The target is the bacterial protein Cloacin.

Target sequence: MKMIKLMADYYSFPLWENSPGEVGNIDPESLPLSEELKKRLDNWSEKYDSILNDEDPAASGFETKEDELNFIREGSELANSLQIELGDSYQITYYSDY

Starting minibinder: SREELRELVDELEQRYGDDPDAADLFEALEDAIGLDSTDLAEIEKVFDEARHEIEESPLPDEDRKRLRAAVAYEYIEQVEAAVEALQ

Modelled complex:
């Protein structure tokens, strides 16, 4: 069983190795995922990249609490979709502590 | 910038440097700050480790958010410099 974490971070794929002692950013193209889910993951990752303030990184963040909660909710839906598409050969964990 | 990340890491080390649960975080951040490489795969590996350690660290949410952003900015700068150096 392969363990994967869904976690947004700046300028990285939102999928990560989650087996003990393993670190690695996973390209969704390396997984047997539908093109629709790959596009949703990419769009979600781009939303997170957009909150980085590259002139003042300390000011980075979602503009409103509503945007933050919507981002987190969409992530939960993506984690469920990942688990469904990948099946019992994978375990998907969702990280939402942004 | 590297200077901005260095200042943040120094601030956080003064507050949390004696916490053994944060030792791996500071080691990974020092590796990222001290990296002088034009190998994109090496840069990716070092920064993936820093990102991982930030999220596994015992630091408060606000300090982790600051680190996430500062690390991202430094990552972008190091990648841009590496690409330019390979001209």
């Amino acid at each position: 069983m392969k363990m994967i974490k869904l976690m947004a971070d700046y300028y990285s794929f939102p999928l990560w190795e989650n087996s003990p002692g393993e670190v690695g950013n996973i390209d969704p193209e390396s997984l047997p995922l539908s093109e629709e889910l790959k596009k949703r993951l990419d769009n979600w990752s781009e939303k997170y990249d957009s909150i980085l303030n590259d002139e003042d990184p300390a000011a980075s963040g979602f503009e409103t609490k509503e945007d933050e909660l919507n981002f987190i909710r969409e992530g939960s839906e993506l984690a469920n979709s990942l688990q469904i598409e990948l099946g019992d050969s994978y375990q998907i964990t969702y990280y939402s502590d942004y | 910038s590297r200077e901005e990340l260095r200042e943040l890491v120094d601030e956080l080390e003064q507050r949390y440097g004696d916490d053994p649960d944060a030792a791996d975080l500071f080691e990974a951040l020092e590796d990222a700050i001290g990296l002088d490489s034009t190998d994109l795969a090496e840069i990716e590996k070092v920064f993936d480790e820093a990102r991982h350690e930030i999220e596994e660290s015992p630091l408060p949410d606000e300090d982790r958010k600051r680190l996430r952003a500062a690390v991202a900015y430094e990552y972008i700068e190091q990648v841009e410099a590496a690409v330019e150096a390979l001209q």

All structures and substitution effects were inferred from computed models of the interface, not measured.

## Glutamine at position 65

The first mutant changed the binder's K to Q at position 65, which was expected to hurt. This helix 4 lysine had rested against target Y98, whereas glutamine gave no reliable model of the complex. Its shorter, neutral side chain may have been a poorer partner for the aromatic ring. The starting design remained the running best.

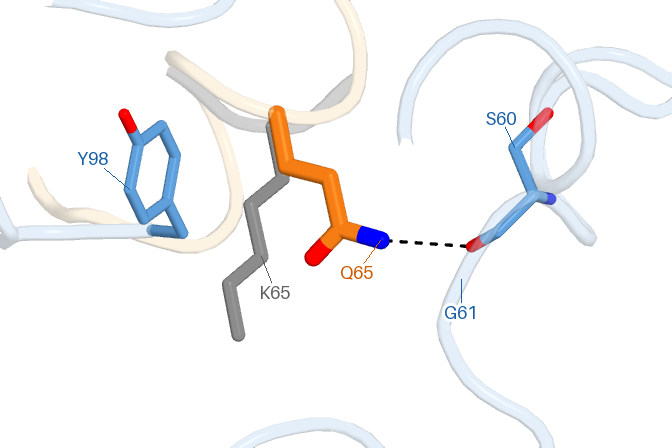
K to Q at position 65, with the old side chain in gray, the new one in orange, and target S60, G61 and Y98 in blue. Each close-up shows one of several predicted models, with close polar atoms joined by dashes; the discussion ignores those that don't recur across predictions.

## Tyrosine at position 51

Changing R to Y at position 51 was expected to hurt badly. From helix 3, the arginine had contacted target D9 and W16 and hydrogen-bonded to the backbone of Y10. The mutant could not be placed with confidence. A rigid, neutral ring probably could not replace a flexible, positive hydrogen-bond donor beside an aspartate.

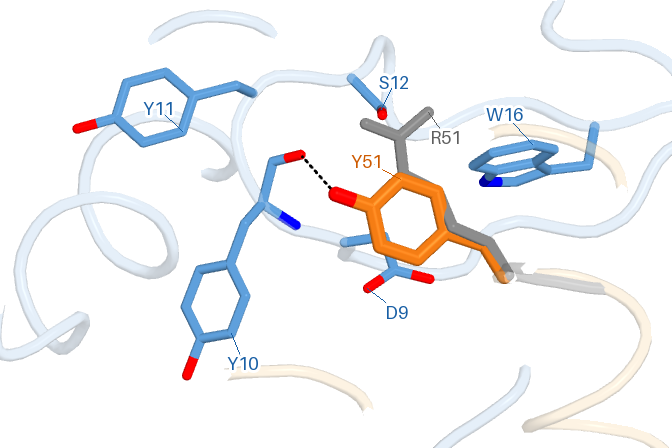
R to Y at position 51, with target D9, Y10 and W16.

## Leucine at position 68

R to L at position 68 was also expected to hurt greatly. This helix 4 arginine had lain against target D9 and formed a hydrogen bond with the backbone of D97. Leucine has neither a charge nor a side-chain donor, which may explain why its predicted binding arrangement was uncertain.

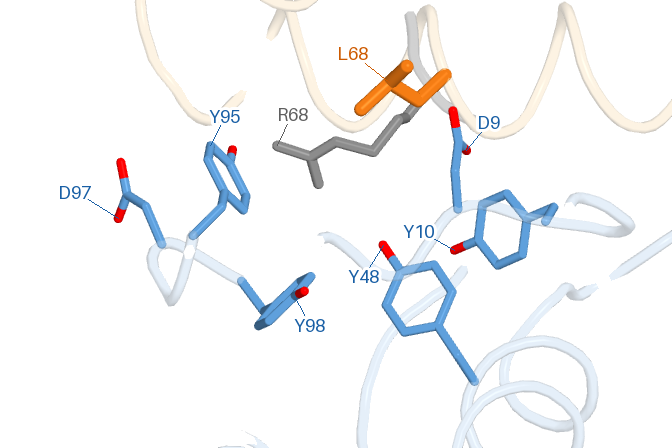
R to L at position 68, near target D9 and D97.

## Glutamate at position 68

The next mutant, R to E at position 68, was expected to hurt. No dependable model emerged, but putting an acid where arginine had met target D9 and D97 plausibly caused repulsion. The contacts did not explain why this cost less than leucine.

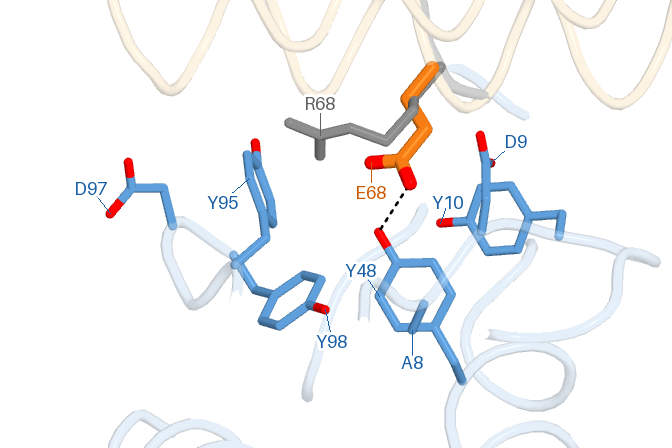
R to E at position 68, with target D9, Y95 and D97.

## Methionine at position 68

Substituting R to M at position 68 was expected to hurt severely. Methionine is long and flexible like arginine, but cannot donate the hydrogen bond to target D97, and its own contacts remained unclear. Together, the three replacements suggested that this site needed arginine's positive, hydrogen-bonding tip.

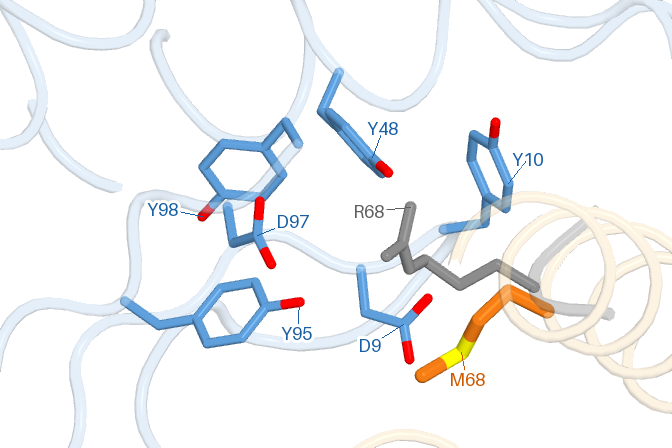
R to M at position 68, among target D9, Y10 and D97.

## Methionine at position 4

E to M at position 4 was expected to make little difference. The helix 1 glutamate had only grazed target P57, and methionine settled against it. Elsewhere, binder R64 gained a salt bridge to target D97, while binder K65 lost contact with target Y98. These shifts may have offset each other, and the substitution was not kept.

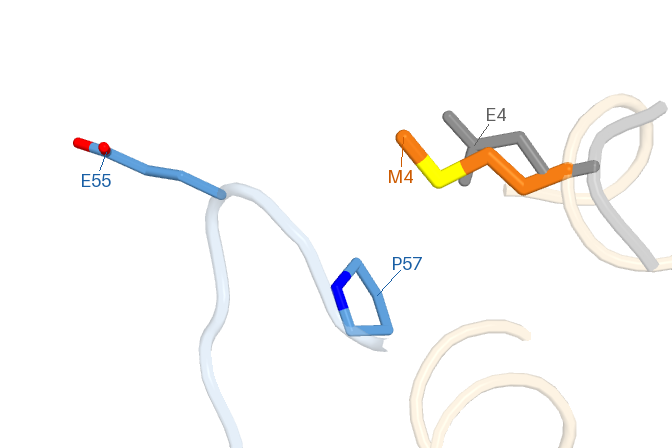
E to M at position 4, with target E55 and P57.

## Glutamate at position 48

Changing D to E at position 48 was expected to hurt. The helix 3 aspartate had sat against target W16, while the mutant had no trustworthy placement. Since the charge was unchanged, the extra methylene may have been hard to fit beside the tryptophan.

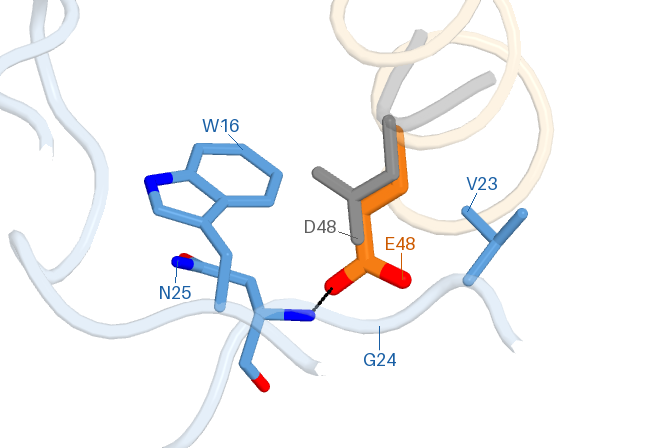
D to E at position 48, near target W16, V23 and N25.

## Glutamate at position 72

A to E at position 72 was expected to hurt a great deal. On helix 4, alanine had nestled against target Y10 and L52. Glutamate left the binding geometry in doubt, probably because it forced a larger, charged group into a snug, nonpolar spot.

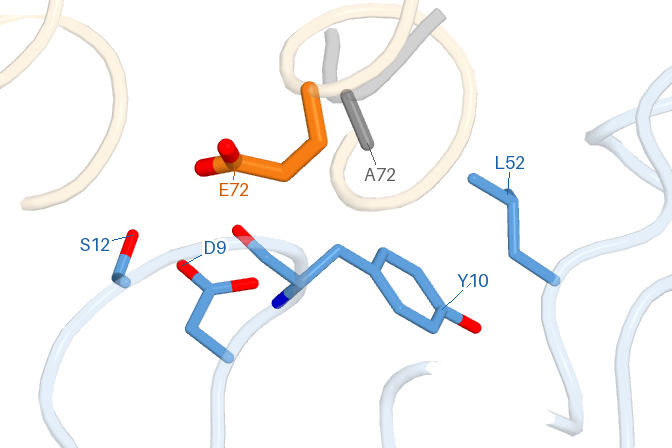
A to E at position 72, with target Y10 and L52.

## Phenylalanine at position 56

The substitution E to F at position 56 was expected to hurt. This helix 3 glutamate had made a salt bridge with target K5. Phenylalanine's contacts could not be reliably assigned, but losing the charge pair was a likely cause.

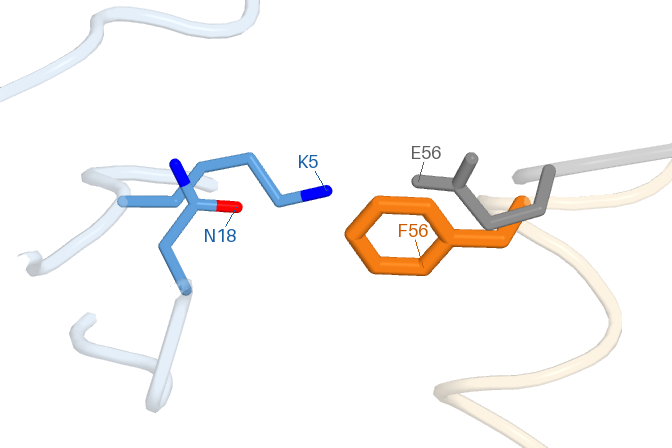
E to F at position 56, beside target K5 and N18.

## Methionine at position 51

R to M at position 51 was expected to hurt sharply, and the starting design was still the running best. The model offered no convincing replacement for arginine's contacts with target D9, Y10 and W16. As with tyrosine, bulk without the charged tip seemed insufficient.

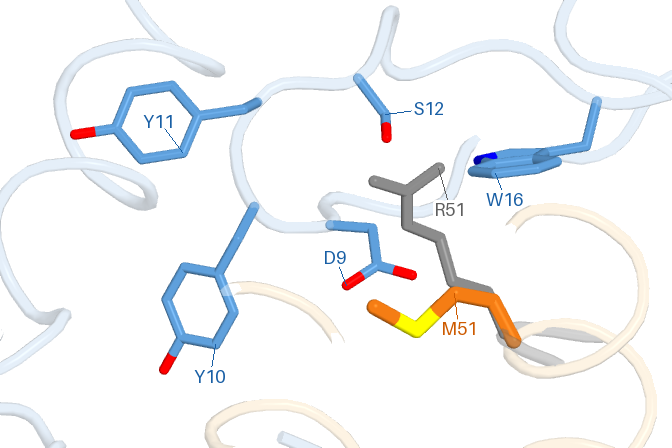
R to M at position 51, near target D9, Y10 and W16.

## Isoleucine at position 73

Changing Y to I at position 73 was expected to help, and this mutant became the running best. The helix 4 tyrosine had touched target D54 and P57 and hydrogen-bonded to the D54 backbone. Isoleucine gave up that bond, kept both neighbours and added target L52. Binder R64 also gained a salt bridge to target D97.

A compact, branched side chain probably suited the nonpolar surface of L52 and P57. The same salt bridge had appeared without net benefit in the position 4 mutant, making packing the likelier explanation.

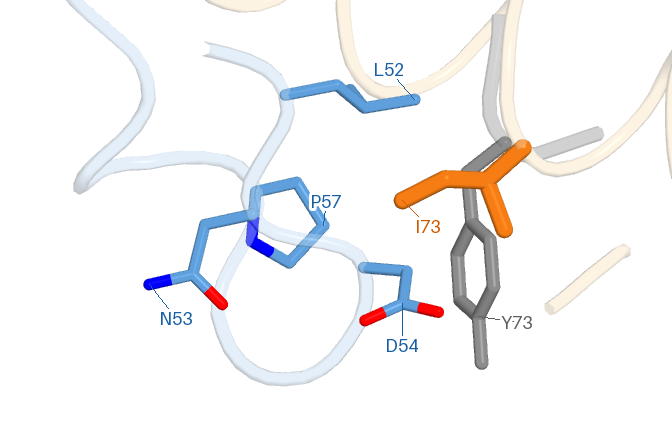
Y to I at position 73, with target L52, D54 and P57.

## Tyrosine at position 70

Added to that running best, A to Y at position 70 was expected to help and was carried forward. Alanine had scarcely reached target P57 from helix 4, whereas tyrosine lay against both P57 and A58. The ring probably covered nonpolar surface that a methyl group had left open.

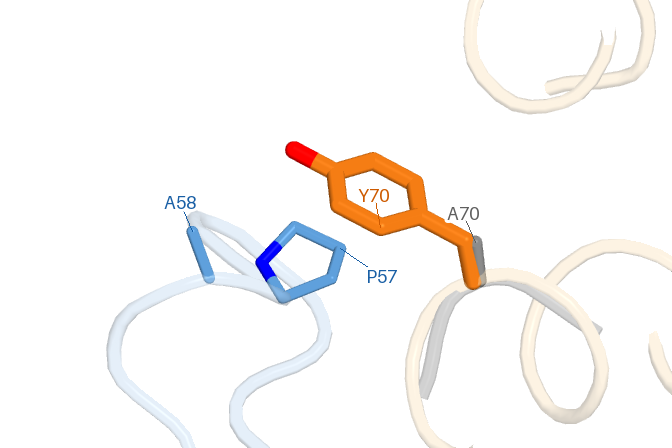
A to Y at position 70, beside target P57 and A58.

## Alanine at position 55

E to A at position 55 was expected to help greatly, and it joined I73 and Y70 in the running best. The helix 3 glutamate had contacted target M7 and Y95 and hydrogen-bonded to Y95, but it also sat close to the negative charge of target D9. Alanine retained both packing contacts and bonded to Y95 through its backbone. Binder R64 gained a hydrogen bond to the backbone of target D97.

The benefit most likely came from removing repulsion while preserving the packing. Even a residue with useful contacts can be a liability if its charge clashes with a neighbour's.

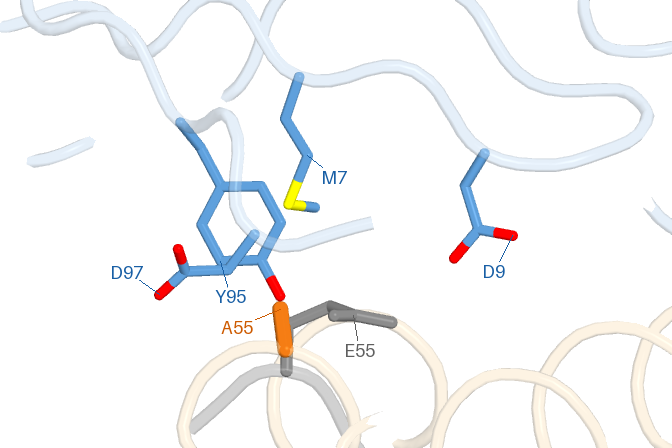
E to A at position 55, among target M7, D9, Y95 and D97.

## Phenylalanine at position 51

Against the new running best, R to F at position 51 was expected to hurt badly and was dropped. Arginine had been touching target D9, S12 and W16 while bonding to the Y10 backbone. Phenylalanine kept only the D9 contact, and binder R68 lost its own contact with D9. This supported the inference from tyrosine and methionine that the site depended on arginine's reach, charge and hydrogen bonding.

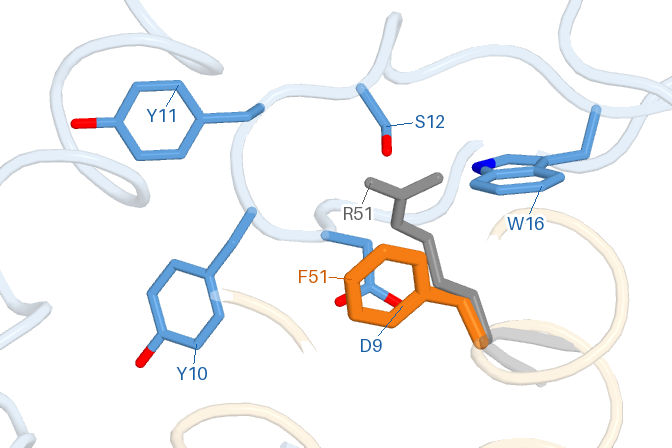
R to F at position 51, with target D9, Y10, S12 and W16.

## Lysine at position 64

R to K at position 64 was expected neither to help nor to hurt appreciably, so arginine stayed. It had bonded from helix 4 to the backbone of target D97, while lysine merely brushed target Y95. Binder A55 also lost its backbone bond to Y95. The contacts did not explain why these losses were tolerated, though keeping the positive charge may have mattered.

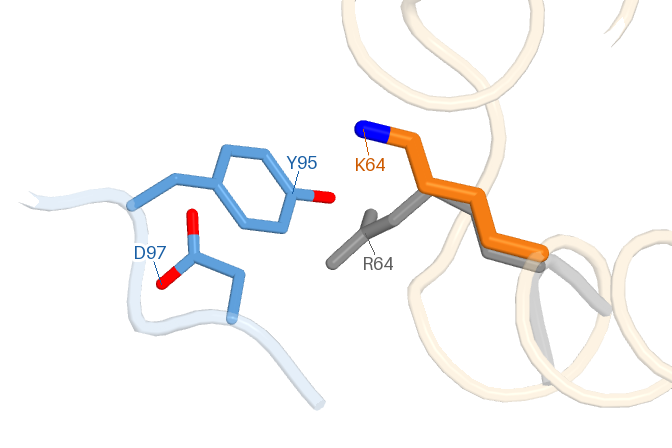
R to K at position 64, near target Y95 and D97.

## Arginine at position 49

Changing E to R at position 49 was expected to have little effect and was not carried forward. The helix 3 glutamate had hardly met target V23, and arginine made fuller contact. That packing may have been too peripheral to matter.

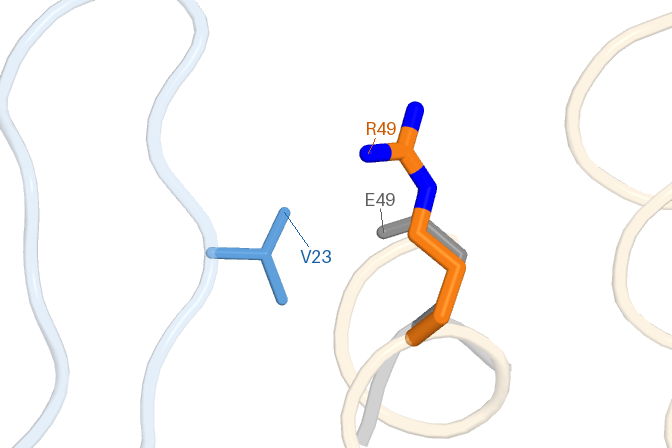
E to R at position 49, with target V23.

## The overall best design

The best design combined E to A at position 55, A to Y at position 70 and Y to I at position 73. It was predicted to be far better than the start, with a confidently modelled interface.

Final sequence: SREELRELVDELEQRYGDDPDAADLFEALEDAIGLDSTDLAEIEKVFDEARHEIAESPLPDEDRKRLRAYVAIEYIEQVEAAVEALQ

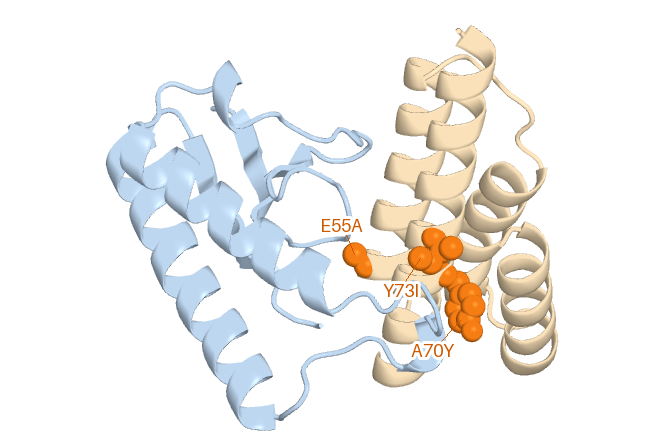
The final complex, with the target in pale blue, the binder in pale orange and side chains that differ from the start as orange spheres.

The predictions favored a binder that met the target's acidic D9 with positive charge from helices 3 and 4. Binder R51 and R68 tolerated none of the replacements tried, while position 55 did much better with small, neutral alanine than with glutamate. Either arginine or lysine served at position 64. Acids were favored elsewhere, with binder E56 paired to target K5 and the short D48 beside target W16.

On the target's nonpolar surface, the predictions favored side chains sized to the space: a small A72 against target Y10 and L52, a branched I73 against L52 and P57, and an aromatic Y70 over P57 and A58. Binder H52 on target V23, A69 on P57, and Y75 and I76 on Y11 completed the interface but were not varied. The models argued against acids at binder positions 55, 68 and 72, neutral replacements for R51, E56, K65 or R68, and a longer acid at position 48.